Mutating an antibody Fv against a phage head closure protein

Target, a phage head closure protein from Bacillota: MFNKIIQLISIIYSKDSIGQQIKDYSYRKVYAKQKSIPQSEFFSAGQTDIKPSTVFIIRTGEYKGETMLLYNGVKYSIYRVYNTKNEMTEIYCEVRKGDK

Starting Fv, with heavy (HC) and light (LC) chains each numbered sequentially: VH: QVQLTESGPGLVAPSQSLSITCTVSGFSLTDYEVHWVRQPPGKGLEWLVVILYDGDTSYNSALKSRLSISKDNSKSQVFLKMNSLQTDDTAMYYCARNYLMDYWGQGTTLTVSS VL: DIELTQSPATLSVTPGDSVSLSCRASQSVAVIIHWYQQKSHESPRLLIKYASQRMSGIPSRFSGSGSGTDFTLSINSVETEDFGMYFCQQNFIEPATFGGGTKLEIK

All structures and binding effects described here are computed rather than measured.

Round 1. Hypothetically, would HC p.Thr57Ser/LC p.Ala30Leu/LC p.Phe92Trp make this binder worse or better at binding the target? Neither, by prediction, so the starting design remains the current lead. LC Leu30 rests on target Thr67 as alanine did, and HC Ser57, like threonine, only grazes the target. LC Trp92 keeps phenylalanine's packing against target Thr67, Ile78 and Tyr79 but loses its backbone hydrogen bond with Val81. Gains and losses elsewhere may roughly cancel.

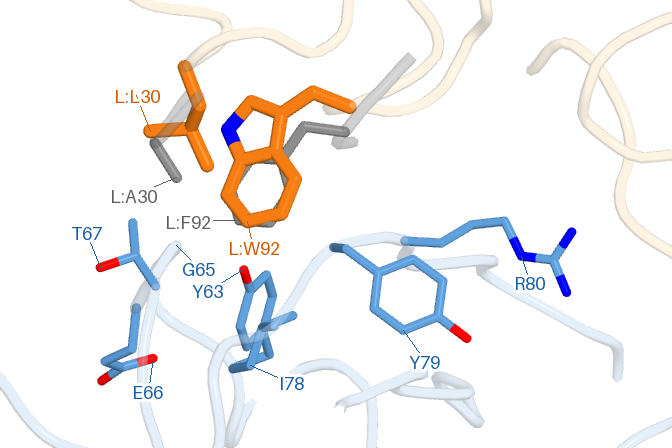
LC p.Phe92Trp/LC p.Ala30Leu near target Thr67, Ile78 and Tyr79, with old side chains gray, new ones orange and target residues blue. In every panel, a dashed line is a polar contact in that particular model; the description keeps to bonds found in a majority of the models.

Round 2. Does HC p.Leu52Gly/LC p.Ser28Arg/LC p.Glu94Lys improve complementarity with the target? No, predicted binding worsens greatly, and no reliable pose emerges. HC Leu52 and LC Glu94 both lay against target Tyr82, while LC Ser28 merely brushed Thr67. Glycine removes a hydrophobic side chain, and lysine brings positive charge near target Arg80. Either could hurt, but the mutations cannot be judged separately.

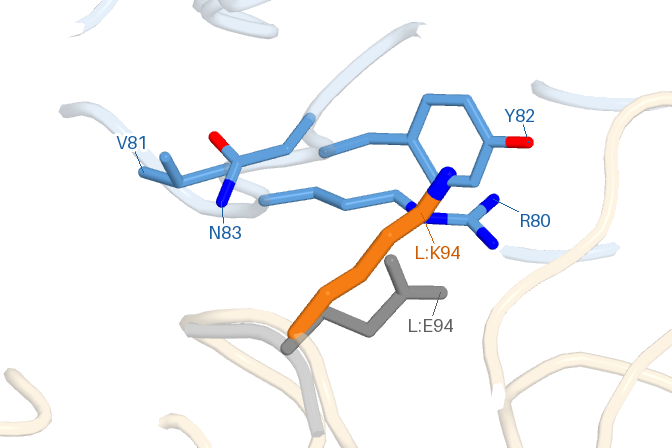
LC p.Glu94Lys, overlaid on the earlier pose, beside target Arg80, Val81 and Tyr82.

Round 3. What does LC p.Glu94Pro do to affinity for the target? Predicted affinity decreases, and the binding position becomes uncertain. LC Glu94 formed a backbone hydrogen bond with target Val81 and packed against Tyr82. Proline has no backbone NH to donate and restricts the loop, which may unsettle this pairing with the target's strand.

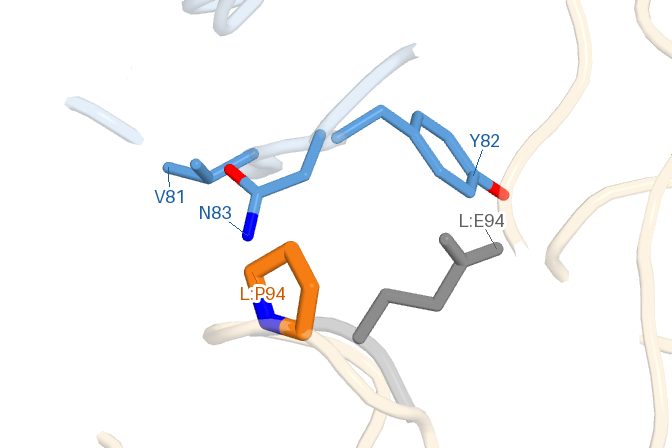
LC p.Glu94Pro beside target Val81, Tyr82 and Asn83.

Round 4. Would LC p.Ala30Leu/LC p.Gln53Thr/LC p.Glu94Pro make binding worse or better? Far better, by prediction, and this design becomes the current lead with all three mutations. The pose shifts. LC Thr53 packs against target loop residues Gln47 and Thr48, where glutamine had no stable contact. LC Pro94 rests on target Val81 instead of hydrogen bonding to it, and LC Leu30 leaves Thr67 and only grazes Ile78. HC Glu33 exchanges its salt bridge with target Arg80 for packing and a hydrogen bond with Tyr82. Since proline alone was unfavorable, its effect appears to depend on the accompanying mutations.

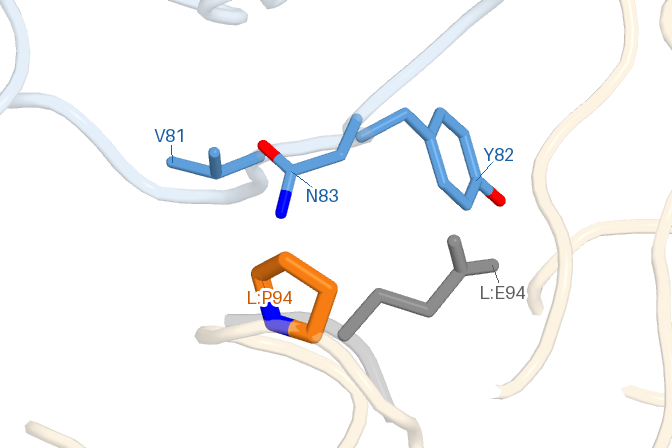
LC p.Glu94Pro with target Val81, Tyr82 and Asn83.

Round 5. Is the interface more complementary with HC p.His35Tyr/HC p.Asp56Asn/HC p.Ser58Gly? No, modelled binding is much worse than the current lead's. HC His35 packed against target Tyr82, which the bulkier tyrosine hardly reaches. HC Asn56 still touches target Thr84 but lacks aspartate's hydrogen bonds to Thr84 and the Lys85 backbone. HC Gly58 bonds to Tyr82 through its backbone, giving up serine's packing there and its bond to Asn83. A looser hold on this strand probably outweighs the restored salt bridge between HC Glu33 and target Arg80.

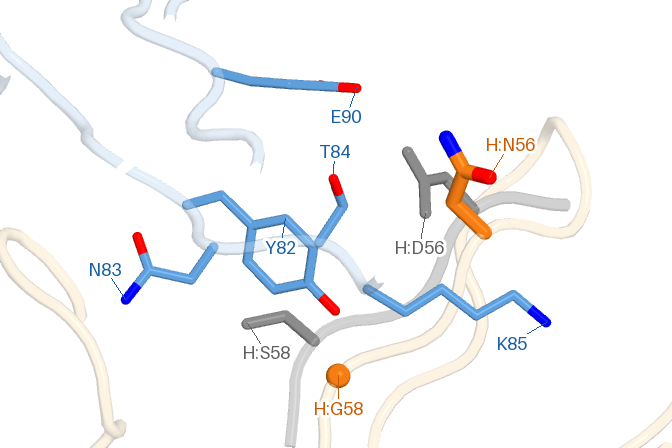
HC p.Asp56Asn/HC p.Ser58Gly along target Tyr82 to Lys85, with Glu90 nearby.

Round 6. How does HC p.Thr57Ser affect affinity? Affinity is expected to decrease. In the current lead, HC Thr57 packs against target Lys85, whereas serine, a methyl group smaller, only skims it. Neighboring HC Asp56 also loses its hydrogen bonds to target Thr84 and Lys85. Threonine's branched side chain may both supply contact and steady CDR-H2.

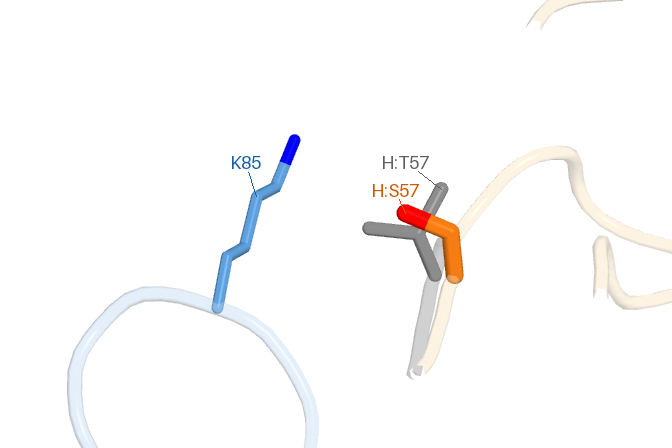
HC p.Thr57Ser next to target Lys85.

Round 7. Hypothetically, is the binder worse or better with HC p.Asp54Leu/LC p.Tyr50Arg/LC p.Ile93Ala? Far worse in the prediction, which finds no dependable pose. HC Asp54 formed a salt bridge with target Lys35, LC Tyr50 lay against target Thr48 and Ile50, and LC Ile93 against target Tyr63. The mutations remove that charge pair, put a charge on a largely nonpolar patch and shorten a hydrophobic side chain. Any of these could contribute.

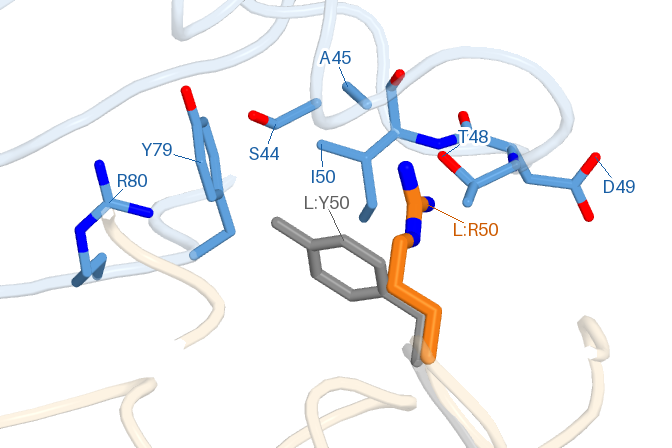
LC p.Tyr50Arg, superimposed on the earlier pose, near target Thr48, Ile50 and Tyr79.

Round 8. Does HC p.Tyr99His improve complementarity at the interface? Yes, predicted binding improves, and the histidine is carried into the current lead. HC Tyr99, in CDR-H3, packed against target Glu41, Ser44 and Arg80. Histidine keeps the Arg80 packing and hydrogen bonds to both Glu41 and Arg80. Its smaller ring can donate and accept hydrogen bonds, which plausibly suits a site between opposite charges.

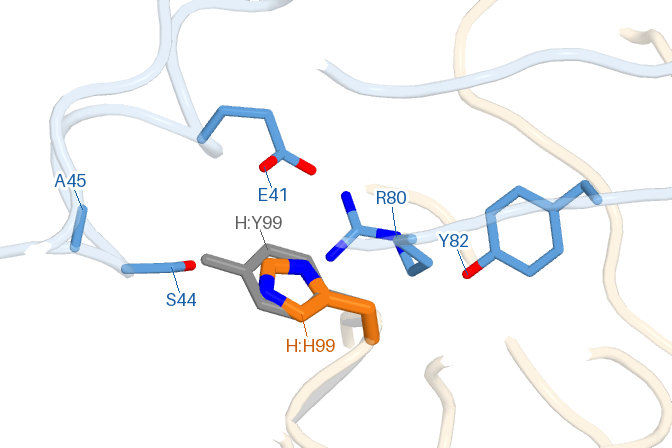
HC p.Tyr99His among target Glu41, Ser44 and Arg80.

Round 9. What is the effect of HC p.His99Asp on affinity? Computed affinity falls sharply, with no trustworthy pose. Aspartate might pair with target Arg80, but it would repel Glu41 and cannot normally donate a hydrogen bond to it. It also lacks the ring that both histidine and tyrosine laid against Arg80.

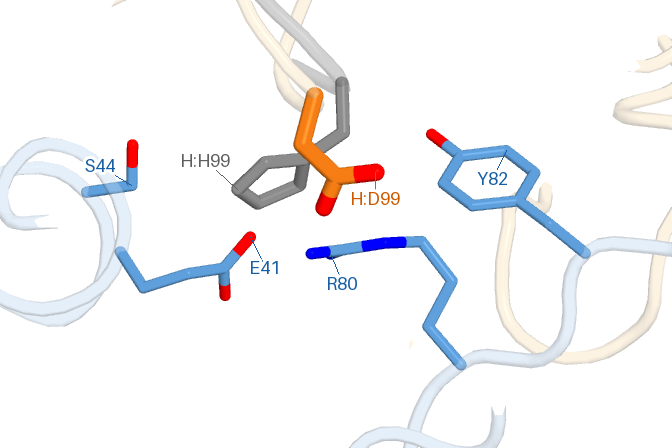
HC p.His99Asp, placed on the earlier pose, with target Glu41, Ser44 and Arg80.

Round 10. Would HC p.Leu52Gln/HC p.Thr57Ser/LC p.Thr53Ile weaken or strengthen binding? They are predicted to weaken it. HC Gln52 still meets target Tyr82, and LC Ile53 still meets target Gln47 and Thr48. HC Ser57 trades packing on target Lys85 for a backbone hydrogen bond. HC Glu33 and His35 lose Tyr82, although HC Asp56 gains it. The serine was already unfavorable alone, so the cost of the other mutations is unclear.

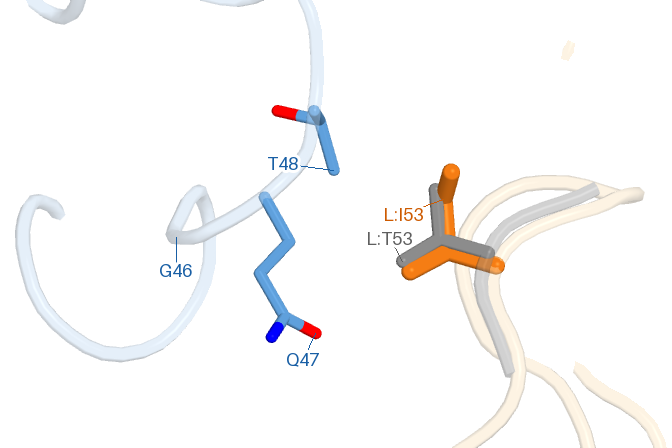
LC p.Thr53Ile beside target Gly46, Gln47 and Thr48.

Round 11. Does LC p.Pro94Gly give a better fit to the target? No, modelled binding worsens. Glycine recovers the backbone hydrogen bond with target Val81 but gives up proline's packing there. HC His35 and Ser58 lose their packing on target Tyr82, while HC Glu33 regains the Arg80 salt bridge. In this pose, proline's ring and rigidity seem worth more than the added polar contacts.

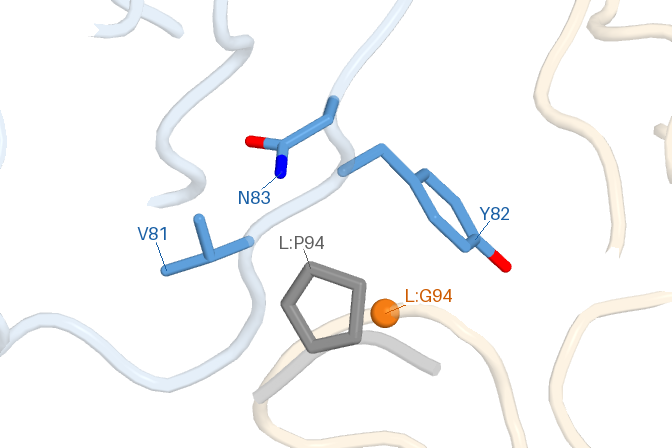
LC p.Pro94Gly near target Val81, Tyr82 and Asn83.

Round 12. How does affinity respond to HC p.Thr57His? Predicted affinity decreases. Histidine makes only glancing contact with target Asn83, Thr84 and Lys85, and HC Asp56 loses its bond to the Lys85 backbone. Both a smaller and a larger residue have now weakened the same contacts, suggesting that threonine's shape matters more than size alone.

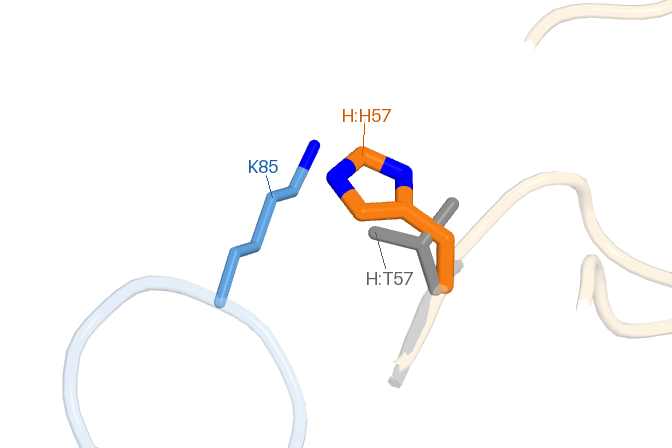
HC p.Thr57His next to target Lys85.

Round 13. Hypothetically, would HC p.Tyr32Pro/HC p.Tyr53Phe/HC p.Ser58Thr make a worse binder or a better one? A much worse one, by prediction. HC Pro32 keeps contact with target Ser40, but adjacent HC Asp31 loses its backbone bond there and moves toward Pro38 and Gln39. Lacking a hydroxyl, HC Phe53 loses the bond to the target Ser36 backbone, and it packs on Pro38 and Tyr92 instead of Lys35 and Pro38. HC Thr58 retains the bond to target Asn83 but leaves Tyr82. The penalty may be shared across both loops.

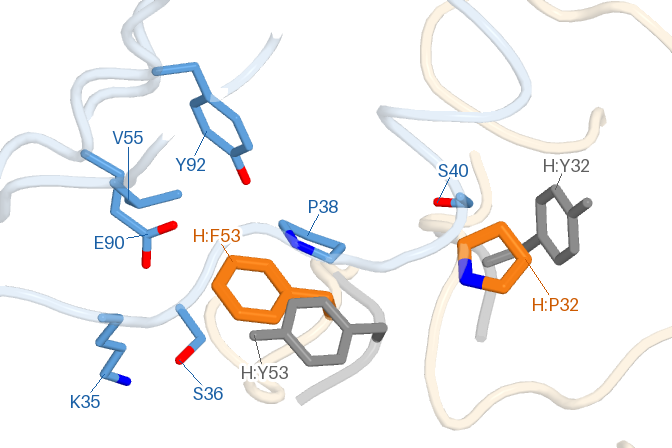
HC p.Tyr53Phe/HC p.Tyr32Pro near target Lys35, Ser36, Pro38, Ser40 and Tyr92.

Round 14. Does HC p.Tyr32Val/HC p.Leu52Asn/LC p.Phe92Thr improve complementarity? No, binding is expected to worsen. HC Val32 and Asn52 preserve contact with target Ser40 and Tyr82, respectively, but HC Glu33 and His35 lose Tyr82. LC Thr92 keeps the backbone bond with target Val81 and touches Arg80, yet no longer covers Thr67, Ile78 and Tyr79. Losing that aromatic cover is a plausible cause, though it is not tested alone.

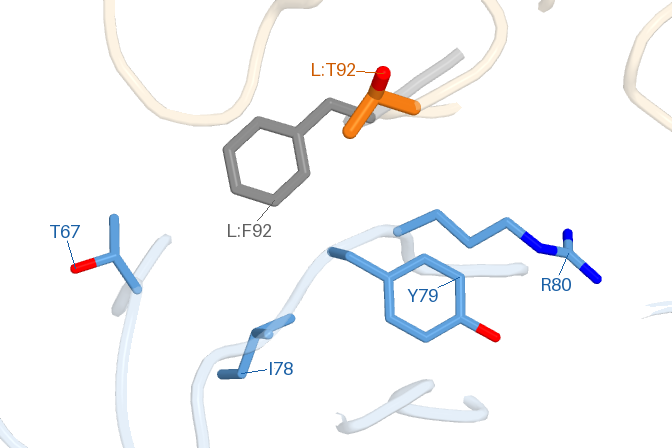
LC p.Phe92Thr with target Thr67, Ile78, Tyr79 and Arg80.

Round 15. What effect does HC p.Val50Ala/HC p.Ser58Arg/HC p.Tyr59Phe have on affinity? Predicted affinity drops steeply, and the pose cannot be placed with confidence. HC Val50 and Ser58 both packed against target Tyr82, with serine also bonding to the Asn83 backbone, which HC Tyr59 scarcely approached. Alanine may leave a gap and arginine may crowd the strand, but their separate effects are unknown.

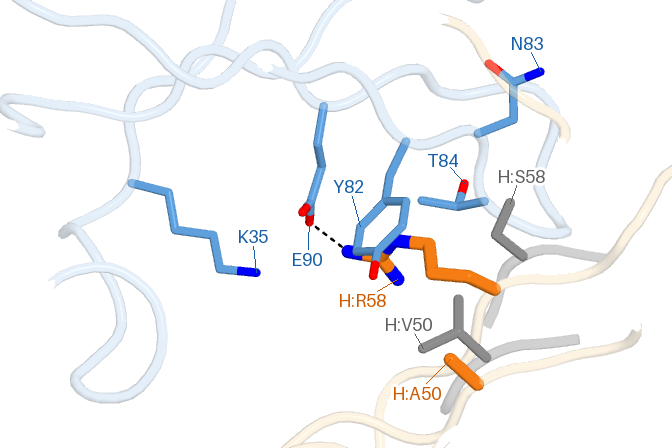
HC p.Ser58Arg/HC p.Val50Ala, overlaid on the earlier pose, near target Tyr82, Asn83 and Thr84.

The best design overall comes from round 8 and carries HC p.Tyr99His/LC p.Ala30Leu/LC p.Gln53Thr/LC p.Glu94Pro. It has a confidently modelled interface and is predicted to bind far better than the start.

Its sequence: VH: QVQLTESGPGLVAPSQSLSITCTVSGFSLTDYEVHWVRQPPGKGLEWLVVILYDGDTSYNSALKSRLSISKDNSKSQVFLKMNSLQTDDTAMYYCARNHLMDYWGQGTTLTVSS VL: DIELTQSPATLSVTPGDSVSLSCRASQSVLVIIHWYQQKSHESPRLLIKYASTRMSGIPSRFSGSGSGTDFTLSINSVETEDFGMYFCQQNFIPPATFGGGTKLEIK

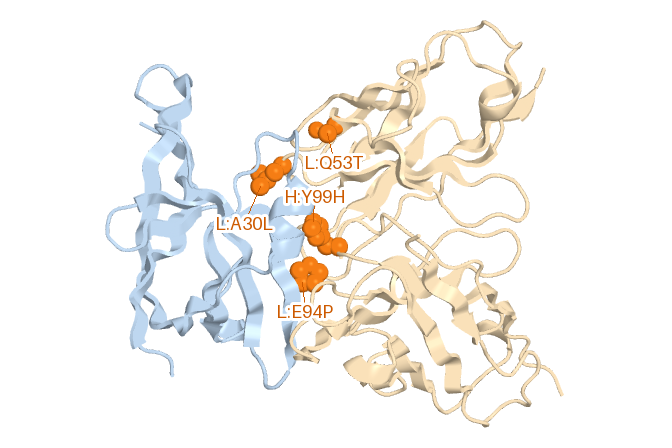
The whole final complex, with the target pale blue, the binder pale orange and side chains that differ from the start as orange spheres.

The predictions favor a binder that follows the target strand from Ile78 to Lys85 and surrounds Tyr82, here with HC Glu33, His35, Val50, Leu52 and Ser58. Single mutations give the clearest preferences: a polar ring at HC 99 between target Glu41 and Arg80, threonine at HC 57 against target Lys85, and proline at LC 94 against target Val81, the last only alongside LC Leu30 and Thr53.

Combined mutations lend weaker support to aromatic side chains at LC 92, over target Ile78 and Tyr79, and at LC 50, against target Thr48 and Ile50. They likewise favor keeping LC Thr53 by target Gln47 and Thr48, HC Tyr53 for the target Ser36 backbone, HC Asp54 for target Lys35 and HC Asp56 for target Thr84 and Lys85.

The predictions argue against an acidic residue at HC 99, glycine at LC 94, and serine or histidine at HC 57. They also discourage trading packing around target Tyr82 for a salt bridge or hydrogen bond elsewhere.